Researcher: The target is a type 11 methyltransferase from Flavobacteriaceae, possibly just one domain of it. The site spans a helix, neighbouring strands and loops, and the binder is a nanobody.

Target sequence: MHRPNPIEIFKTNVEDESTAVRTVNALHENFKNVCANFDLEDCDRILRVESLDGNFLLHEIQQFLNNLNLEVQLIMD

Starting nanobody: QVQLQESGGGLVQPGGSLRLSCAASGRTLSGYWVSWFRQAPGKEREFVAVAFWGVGRTFYADSVQGRFTVSRDDAKNTVYLQMNSLKPEDTAVYYCAITTPLRRLWEPKYWGQGTQVTVSS

Structure prediction before any mutation:
């Protein structure tokens, strides 16, 4: 049985690098089991959040992003 | 442009230690994540460790957890990989790599040339 690493992709309203960097740093500080990155060249300003240990707390991550006043929308696989 | 040069590789007995260095030129390492990968002959390149910037966080592959430590010296624009309790399975060419929060961790922007580590009884 193969189990891919969970990854969630969000559309965001993040426009600038400084906000992107602060957001990723905040995610890494508060969720020790994830690695995140932005693709700001994508028209949807994509945020990728990848599980490093196979566990994923999607609701907590989405709530955390909302508390940072970011408009995010999960992109389903 | 950033150029990365690894050094510190060599031949060591099982249980021994080595410290690898990754020196950057052309740009400061401030603002960048620095990671280590390795590739054994005939195998795919695999992730070893990453030092995130801006937070006090590191992350290690399961196979090296507890034996390897990443650190940095900002004055020398250099990142280190301290490798302890080395095993024959650690034999590989070790590469340092740089990425940012705007790229996936497994898709580094810059790679070094590599340094050989050989662990042999």
């Amino acid at each position: 049985m193969h189990r891919p690493n969970p990854i969630e992709i969000f559309k965001t309203n993040v426009e600038d690098e400084s906000t992107a960097v602060r957001t990723v740093n905040a995610l890494h500080e508060n969720f020790k089991n994830v690695c995140a990155n932005f693709d700001l060249e994508d028209c949807d300003r994509i945020l990728r959040v990848e599980s490093l240990d196979g566990n994923f707390l999607l609701h907590e991550i989405q709530q955390f992003l909302n508390n940072l006043n970011l408009e995010v929308q999960l992109i389903m696989d | 442009q950033v150029q990365l040069q690894e050094s510190g590789g060599g031949l060591v007995q099982p249980g021994g230690s080595l410290r690898l260095s990754c020196a950057a030129s052309g740009r400061t390492l401030s603002g960048y994540w620095v990671s280590w990968f390795r590739q054994a002959p005939g195998k795919e390149r695999e992730f070893v460790a990453v030092a995130f910037w801006g937070v006090g966080r590191t992350f290690y592959a399961d196979s090296v957890q507890g034996r390897f430590t990443v650190s940095r010296d900002d004055a020398k624009n250099t990142v280190y990989l301290q490798m302890n309790s080395l095993k024959p399975e650690d034999t590989a060419v070790y590469y340092c790599a740089i990425t940012t929060p705007l790229r996936r961790l497994w898709e580094p922007k810059y790679w070094g040339q590599g340094t050989q580590v050989t662990v042999s009884s």

Modeller: All structures and outcomes here are computed, not measured. Each design is compared with the parent, the best sequence so far. Numbering is sequential along each chain and follows no antibody scheme.

Researcher: Does Leu102Tyr, in CDR3, compromise recognition of the target?

Modeller: Yes, predicted recognition suffers. Leu102 rests against target Glu17 and Leu40. Tyrosine brings a ring and a polar hydroxyl, but the variant cannot be placed reliably, so the cause is unclear.

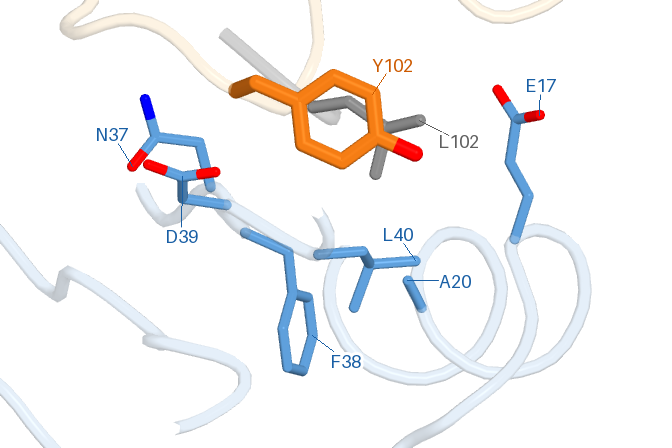
Leu102Tyr near target Glu17, Phe38 and Leu40, with the old side chain gray, the new one orange and target residues blue. These views use one predicted model apiece and draw its polar contacts as dashes; only those that persist from model to model count as bonds in the text.

Researcher: Phe52Ala, in CDR2: keep or toss?

Modeller: Toss; modelled binding worsens. Phe52 lies against target His28 and Cys35, and alanine's methyl is probably too small to cover them. The variant's pose is uncertain.

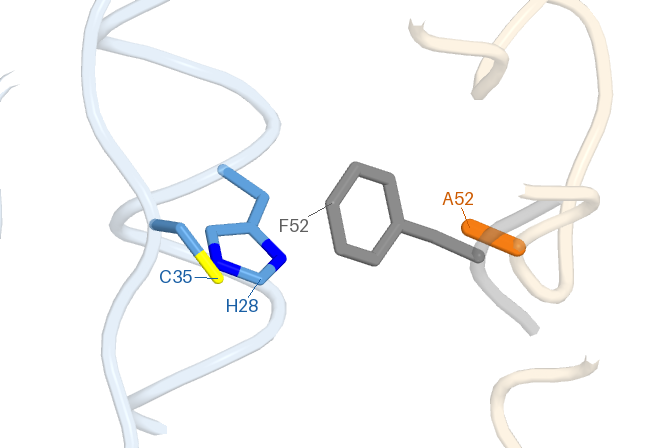
Phe52Ala laid onto the parent's pose, with target His28 and Cys35.

Researcher: Does Val55Thr, also in CDR2, outperform the parent?

Modeller: No, they are predicted to perform alike, so the parent stays. Valine touches Asn25 and Glu29 on the target helix, while the similarly sized threonine touches only Glu29. A hydroxyl seems tolerated here.

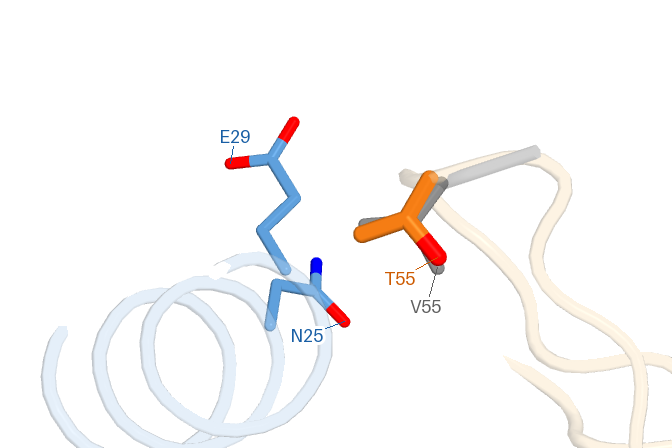
Val55Thr beside target Asn25 and Glu29.

Researcher: Can I order Arg57Gly without worrying about losing binding?

Modeller: No, binding is expected to drop. This CDR2 arginine leans on target His28 and Lys32 and hydrogen-bonds to the backbone of Lys32 and Val34. Glycine removes the side chain and may loosen the loop; no dependable pose emerges.

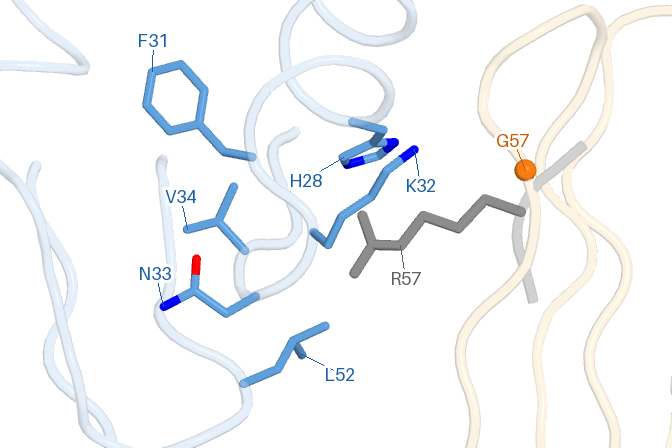
Arg57Gly with target His28, Lys32 and Val34.

Researcher: I need a binder at least as good as the parent. Does Phe52Leu with Leu105Glu clear that bar?

Modeller: No, it falls short in the prediction. Phe52 and CDR3's Leu105 both meet target Cys35. Losing the ring or putting a charge by that cysteine could hurt, but with paired swaps and an uncertain pose, neither can be singled out.

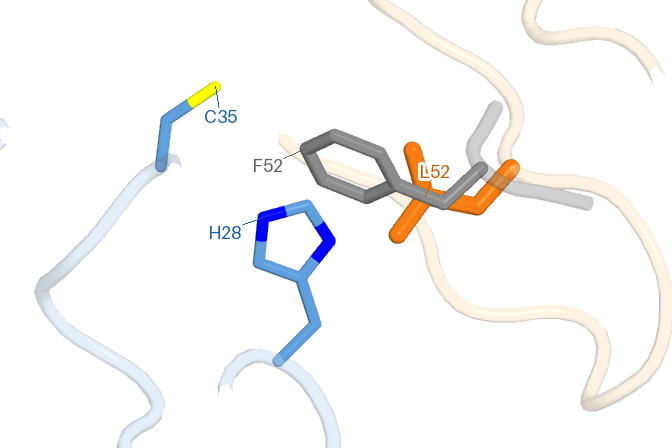
Phe52Leu laid onto the parent's pose, with target His28 and Cys35.

Researcher: Is the design with Leu102Ile and Arg104Phe worse at binding than the parent?

Modeller: Yes, it is computed to be worse. In CDR3, Arg104 lies along target Arg48 and forms a salt bridge with Glu50, which phenylalanine cannot do. Isoleucine also changes the shape offered to target Glu17 and Leu40. Either might matter, and the new contacts are unresolved.

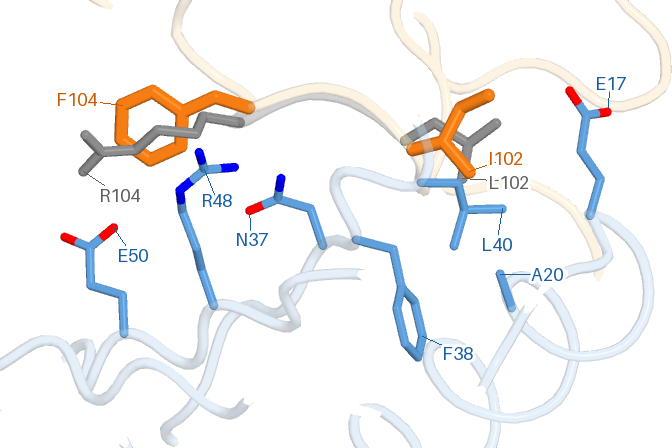
Leu102Ile and Arg104Phe with target Glu17, Leu40, Arg48 and Glu50.

Researcher: Does Pro101Thr compromise recognition?

Modeller: Yes, modelled recognition weakens, and the pose becomes doubtful. Pro101, in CDR3, sits against target Val21 and Val24 and makes a backbone-to-backbone hydrogen bond with Phe38. Its rigid ring may hold the loop in position for that bond.

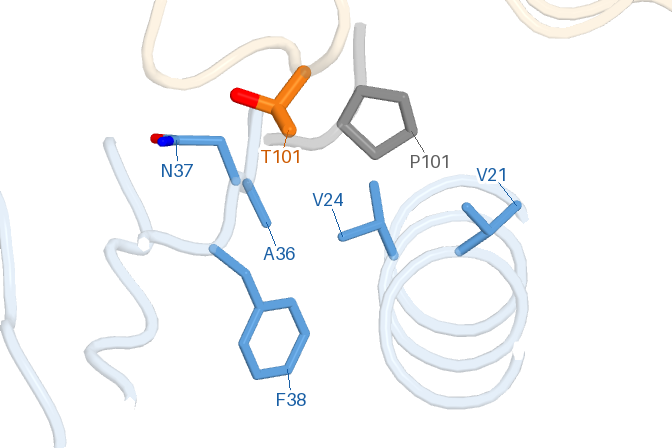
Pro101Thr laid onto the parent's pose, with target Val21, Val24 and Phe38.

Researcher: And Pro101Leu: keep or toss?

Modeller: Toss; predicted binding worsens, again without a trustworthy pose. Leucine is nonpolar like those target valines, so hydrophobicity alone seems insufficient. Both replacements suggest that proline's shape matters.

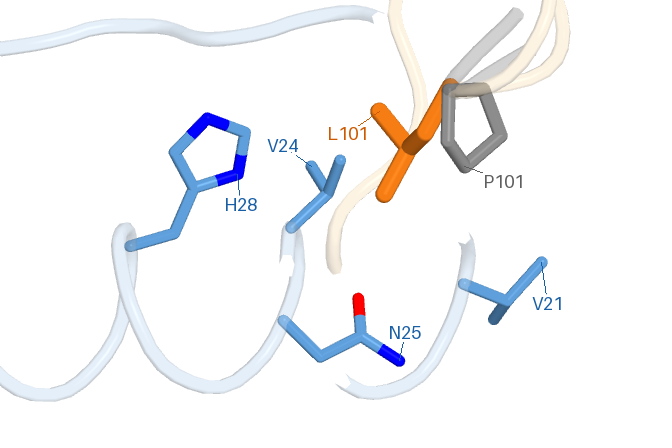
Pro101Leu near target Val21, Val24, Asn25 and His28.

Researcher: Does Trp33His with Leu102Phe outperform the parent?

Modeller: Yes, it is predicted to, and both swaps carry forward. Phe102 keeps target Glu17 and Leu40 and adds Ala20, Val21 and Phe38, apparently filling a largely nonpolar patch between helix and strand. In CDR1, His33 retains target His28 but gives up Val24.

CDR2 adjusts too: Phe52 reaches target Leu52, Phe59 reaches target Asp53, and Arg57 trades its packing on target His28 and its bond to Val34 for a bond to the His28 backbone. Neither swap is isolated, though the earlier tyrosine result hints that the patch around binder position 102 dislikes a hydroxyl.

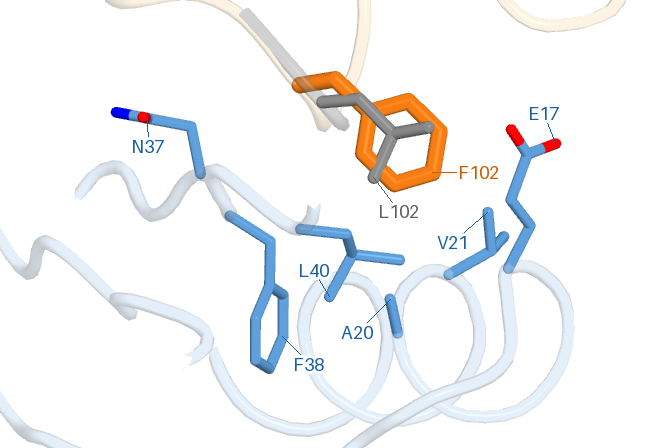
Leu102Phe with target Glu17, Ala20, Val21, Phe38 and Leu40.

Researcher: Can I order Trp106Leu, in CDR3, without losing binding?

Modeller: Yes, binding is expected to improve, and this becomes the parent. Tryptophan touches target Asn5, whereas leucine settles against target Leu52. Binder Leu105 also meets that leucine as Phe52 leaves it, and Phe59 gains target Asn33. The smaller side chain may let these nonpolar surfaces fit more closely.

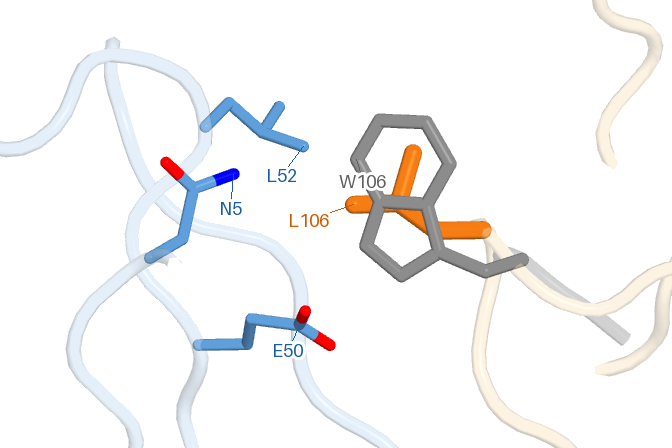
Trp106Leu with target Asn5, Glu50 and Leu52.

Researcher: Does Phe102Val with Arg103Gly at least match this parent?

Modeller: No, predicted binding falls far short. Valine keeps target Ala20 and Val21 but loses the packing against Glu17, Phe38 and Leu40. It takes over the backbone bond to Phe38 from binder Pro101, which also leaves target Val24. Binder His33 loses target His28, and Arg104 nears the like charge of target Arg48. Position 103 makes little contact either way, but glycine's flexibility could contribute to this rearrangement.

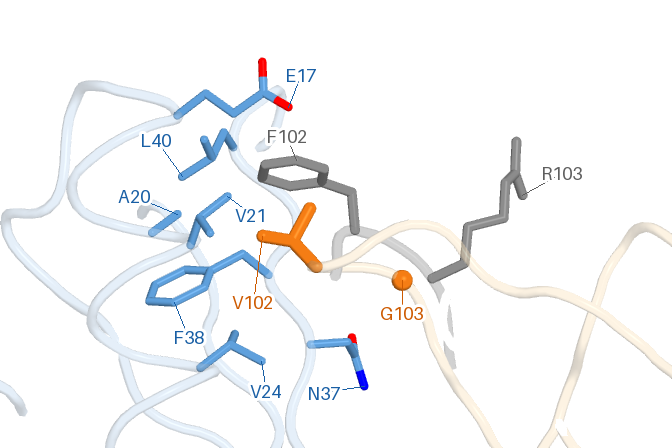
Phe102Val and Arg103Gly with target Ala20, Val21, Asn37, Phe38 and Leu40.

Researcher: Is the CDR2 design with Gly54Leu and Arg57Trp worse than the parent?

Modeller: Yes, modelled binding is worse. Position 54 only grazes target Asn25 before and after. Tryptophan stays against target Lys32 and removes arginine's like charge, so the contacts don't explain the loss.

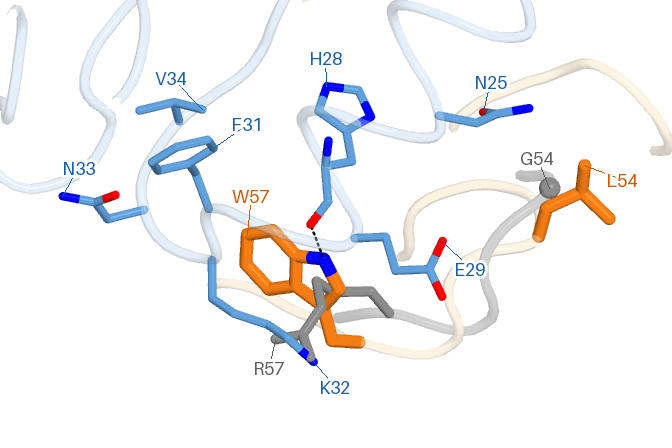
Gly54Leu and Arg57Trp with target Asn25, His28 and Lys32.

Researcher: Do Val55Thr and Arg57Asn together compromise recognition?

Modeller: No, predicted recognition improves, and both join the parent. Thr55 keeps target Asn25 and adds Glu29. Asn57 hydrogen-bonds to the target's His28 backbone and lies against Lys32 without a repelling charge. That could explain the gain, since Val55Thr alone made little difference, but that comparison involved another parent.

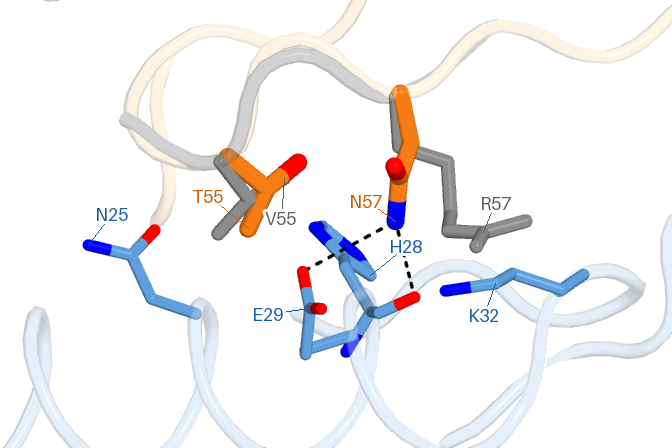
Val55Thr and Arg57Asn with target Asn25, His28, Glu29 and Lys32.

Researcher: Arg103Thr, in CDR3: keep or toss?

Modeller: Keep; computed binding improves, making this the parent. Both residues merely brush target Asn37, and binder Leu105 loses its contact with target Leu52. The contacts don't account for the gain.

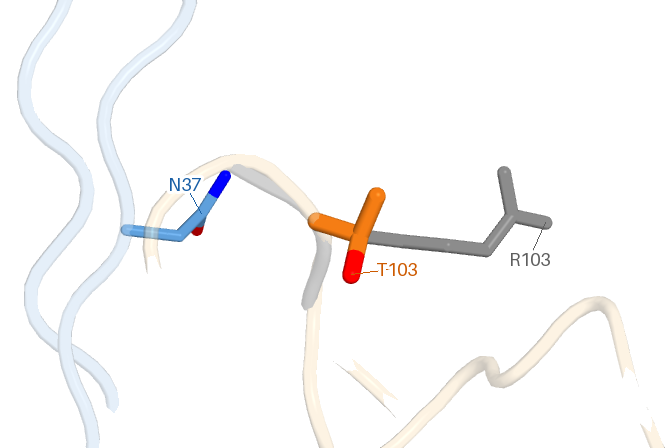
Arg103Thr beside target Asn37.

Researcher: Does His33Tyr with Thr55Ser outperform the parent?

Modeller: No, it is predicted to underperform by a wide margin. Tyrosine keeps target His28, adds Val24 and hydrogen-bonds to Asn25, while serine keeps Glu29 but loses Asn25. The larger ring or the missing threonine methyl could be responsible. Added contacts evidently don't guarantee a better result.

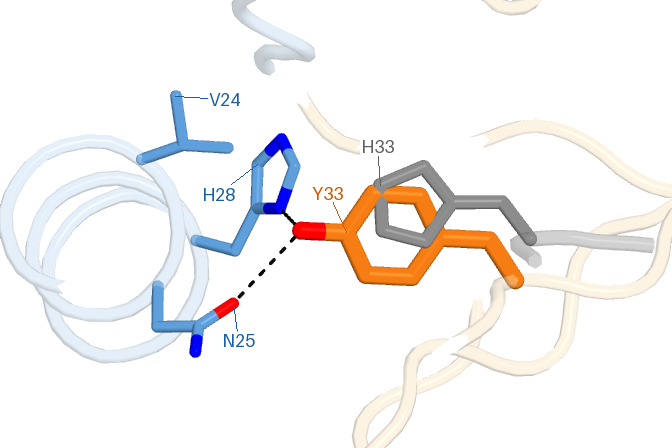
His33Tyr with target Val24, Asn25 and His28.

Researcher: Can I order Thr55Ser with Leu106Trp without worrying about binding?

Modeller: No, a large drop is expected. Serine trades target Asn25 for His28. Tryptophan keeps target Glu50 and Leu52 and adds His2, while binder Phe59 loses target Asn33. The result fits the earlier preference for Leu106, but Ser55 now appears in two much poorer designs, so both swaps are suspect.

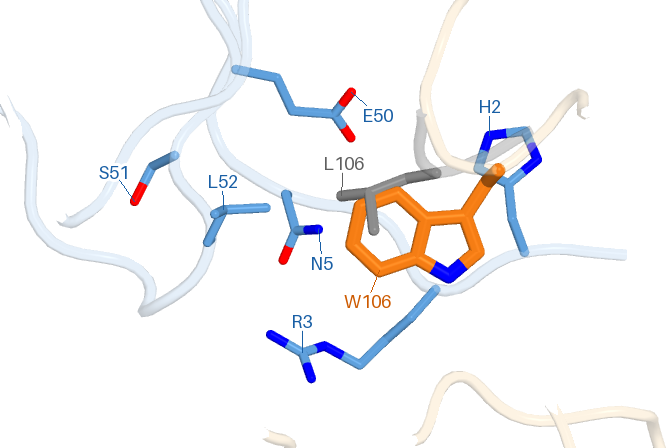
Leu106Trp with target His2, Glu50 and Leu52.

Researcher: With the parent as the bar, does Phe102Asp clear it?

Modeller: No, modelled binding falls far below it, with no reliable pose. The ring covers target Ala20, Val21, Phe38 and Leu40. Aspartate would probably leave them uncovered while placing a negative charge near target Glu17.

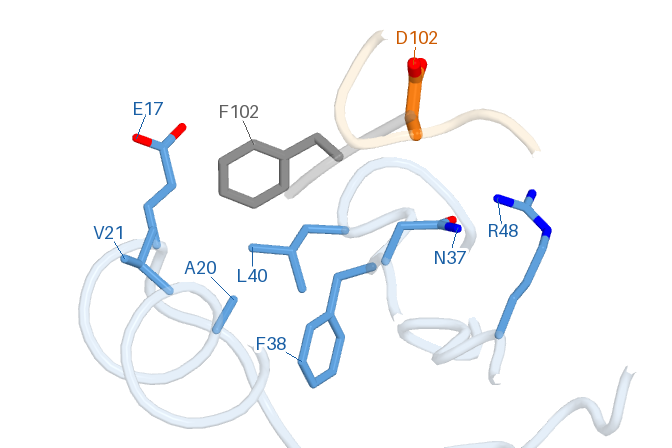
Phe102Asp with target Glu17, Ala20, Val21, Phe38 and Leu40.

Researcher: Is the CDR2 design with Phe52Gln and Trp53His worse than the parent?

Modeller: Yes, far worse in the prediction. Gln52 leaves target His28 and Cys35 for Lys32 and Leu52, bonding to the Lys32 backbone. His53 meets target His28, where tryptophan only skimmed Asn25. Binder His33 picks up target Cys35, but Leu105 loses it, and Thr55 comes off the helix. The new contacts apparently cannot replace the old packing.

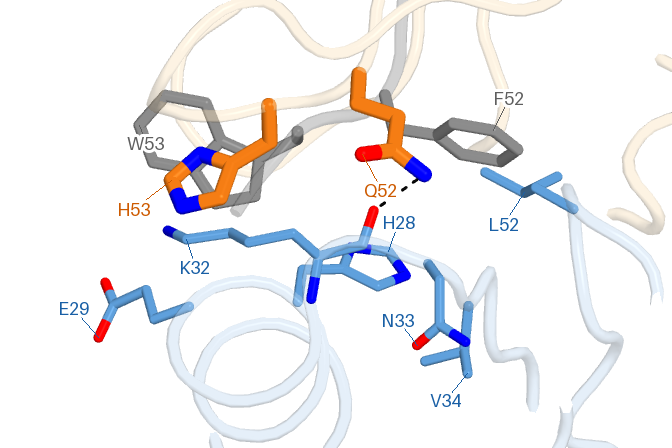
Phe52Gln and Trp53His, with the parent laid onto the new pose, near target His28, Lys32 and Leu52.

Researcher: Which design is best overall?

Modeller: The one carrying Trp33His, Val55Thr, Arg57Asn, Leu102Phe, Arg103Thr and Trp106Leu. It is predicted to bind far better than the starting nanobody, and its interface is modelled with confidence.

Final sequence: QVQLQESGGGLVQPGGSLRLSCAASGRTLSGYHVSWFRQAPGKEREFVAVAFWGTGNTFYADSVQGRFTVSRDDAKNTVYLQMNSLKPEDTAVYYCAITTPFTRLLEPKYWGQGTQVTVSS

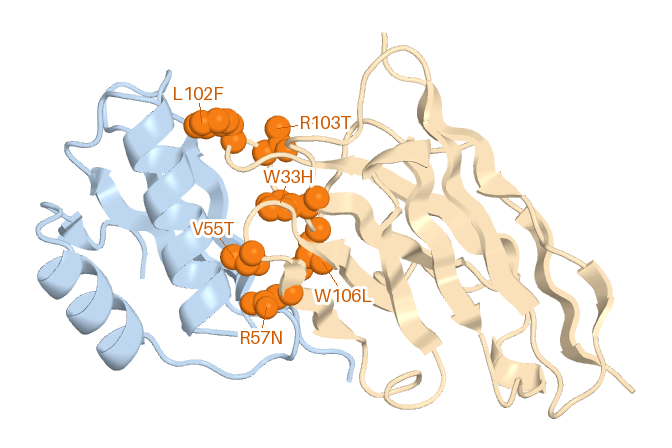
The final complex, with the target pale blue, the binder pale orange and side chains that differ from the start as orange spheres.

Researcher: What does this target want from a binder?

Modeller: The predictions favor a well-fitted nonpolar core. In CDR3, that means Pro101 against the target's helix valines, with its backbone bonded to Phe38, and Phe102 across target Ala20, Val21, Phe38 and Leu40. Binder Phe52 and Leu105 cover target Cys35, with Phe52 and His33 against His28, while Leu106 meets target Glu50 and Leu52. Binder Phe59 also lies on target Leu52 and its surroundings, though no swap tests it.

Around that core, they favor polar side chains: Thr55 by target Asn25 and Glu29, neutral Asn57 by target Lys32, and Arg104 paired with target Glu50. Threonine is preferred to arginine at binder position 103, for unclear reasons.

In the binder, single swaps argue against threonine or leucine at 101, alanine at 52, glycine at 57, tyrosine or aspartate at 102, and tryptophan at 106. Paired swaps warn, less directly, against serine at 55, tyrosine at 33, a charge at 105, shrinking Phe102, and giving up the Phe52 ring or the Arg104 salt bridge.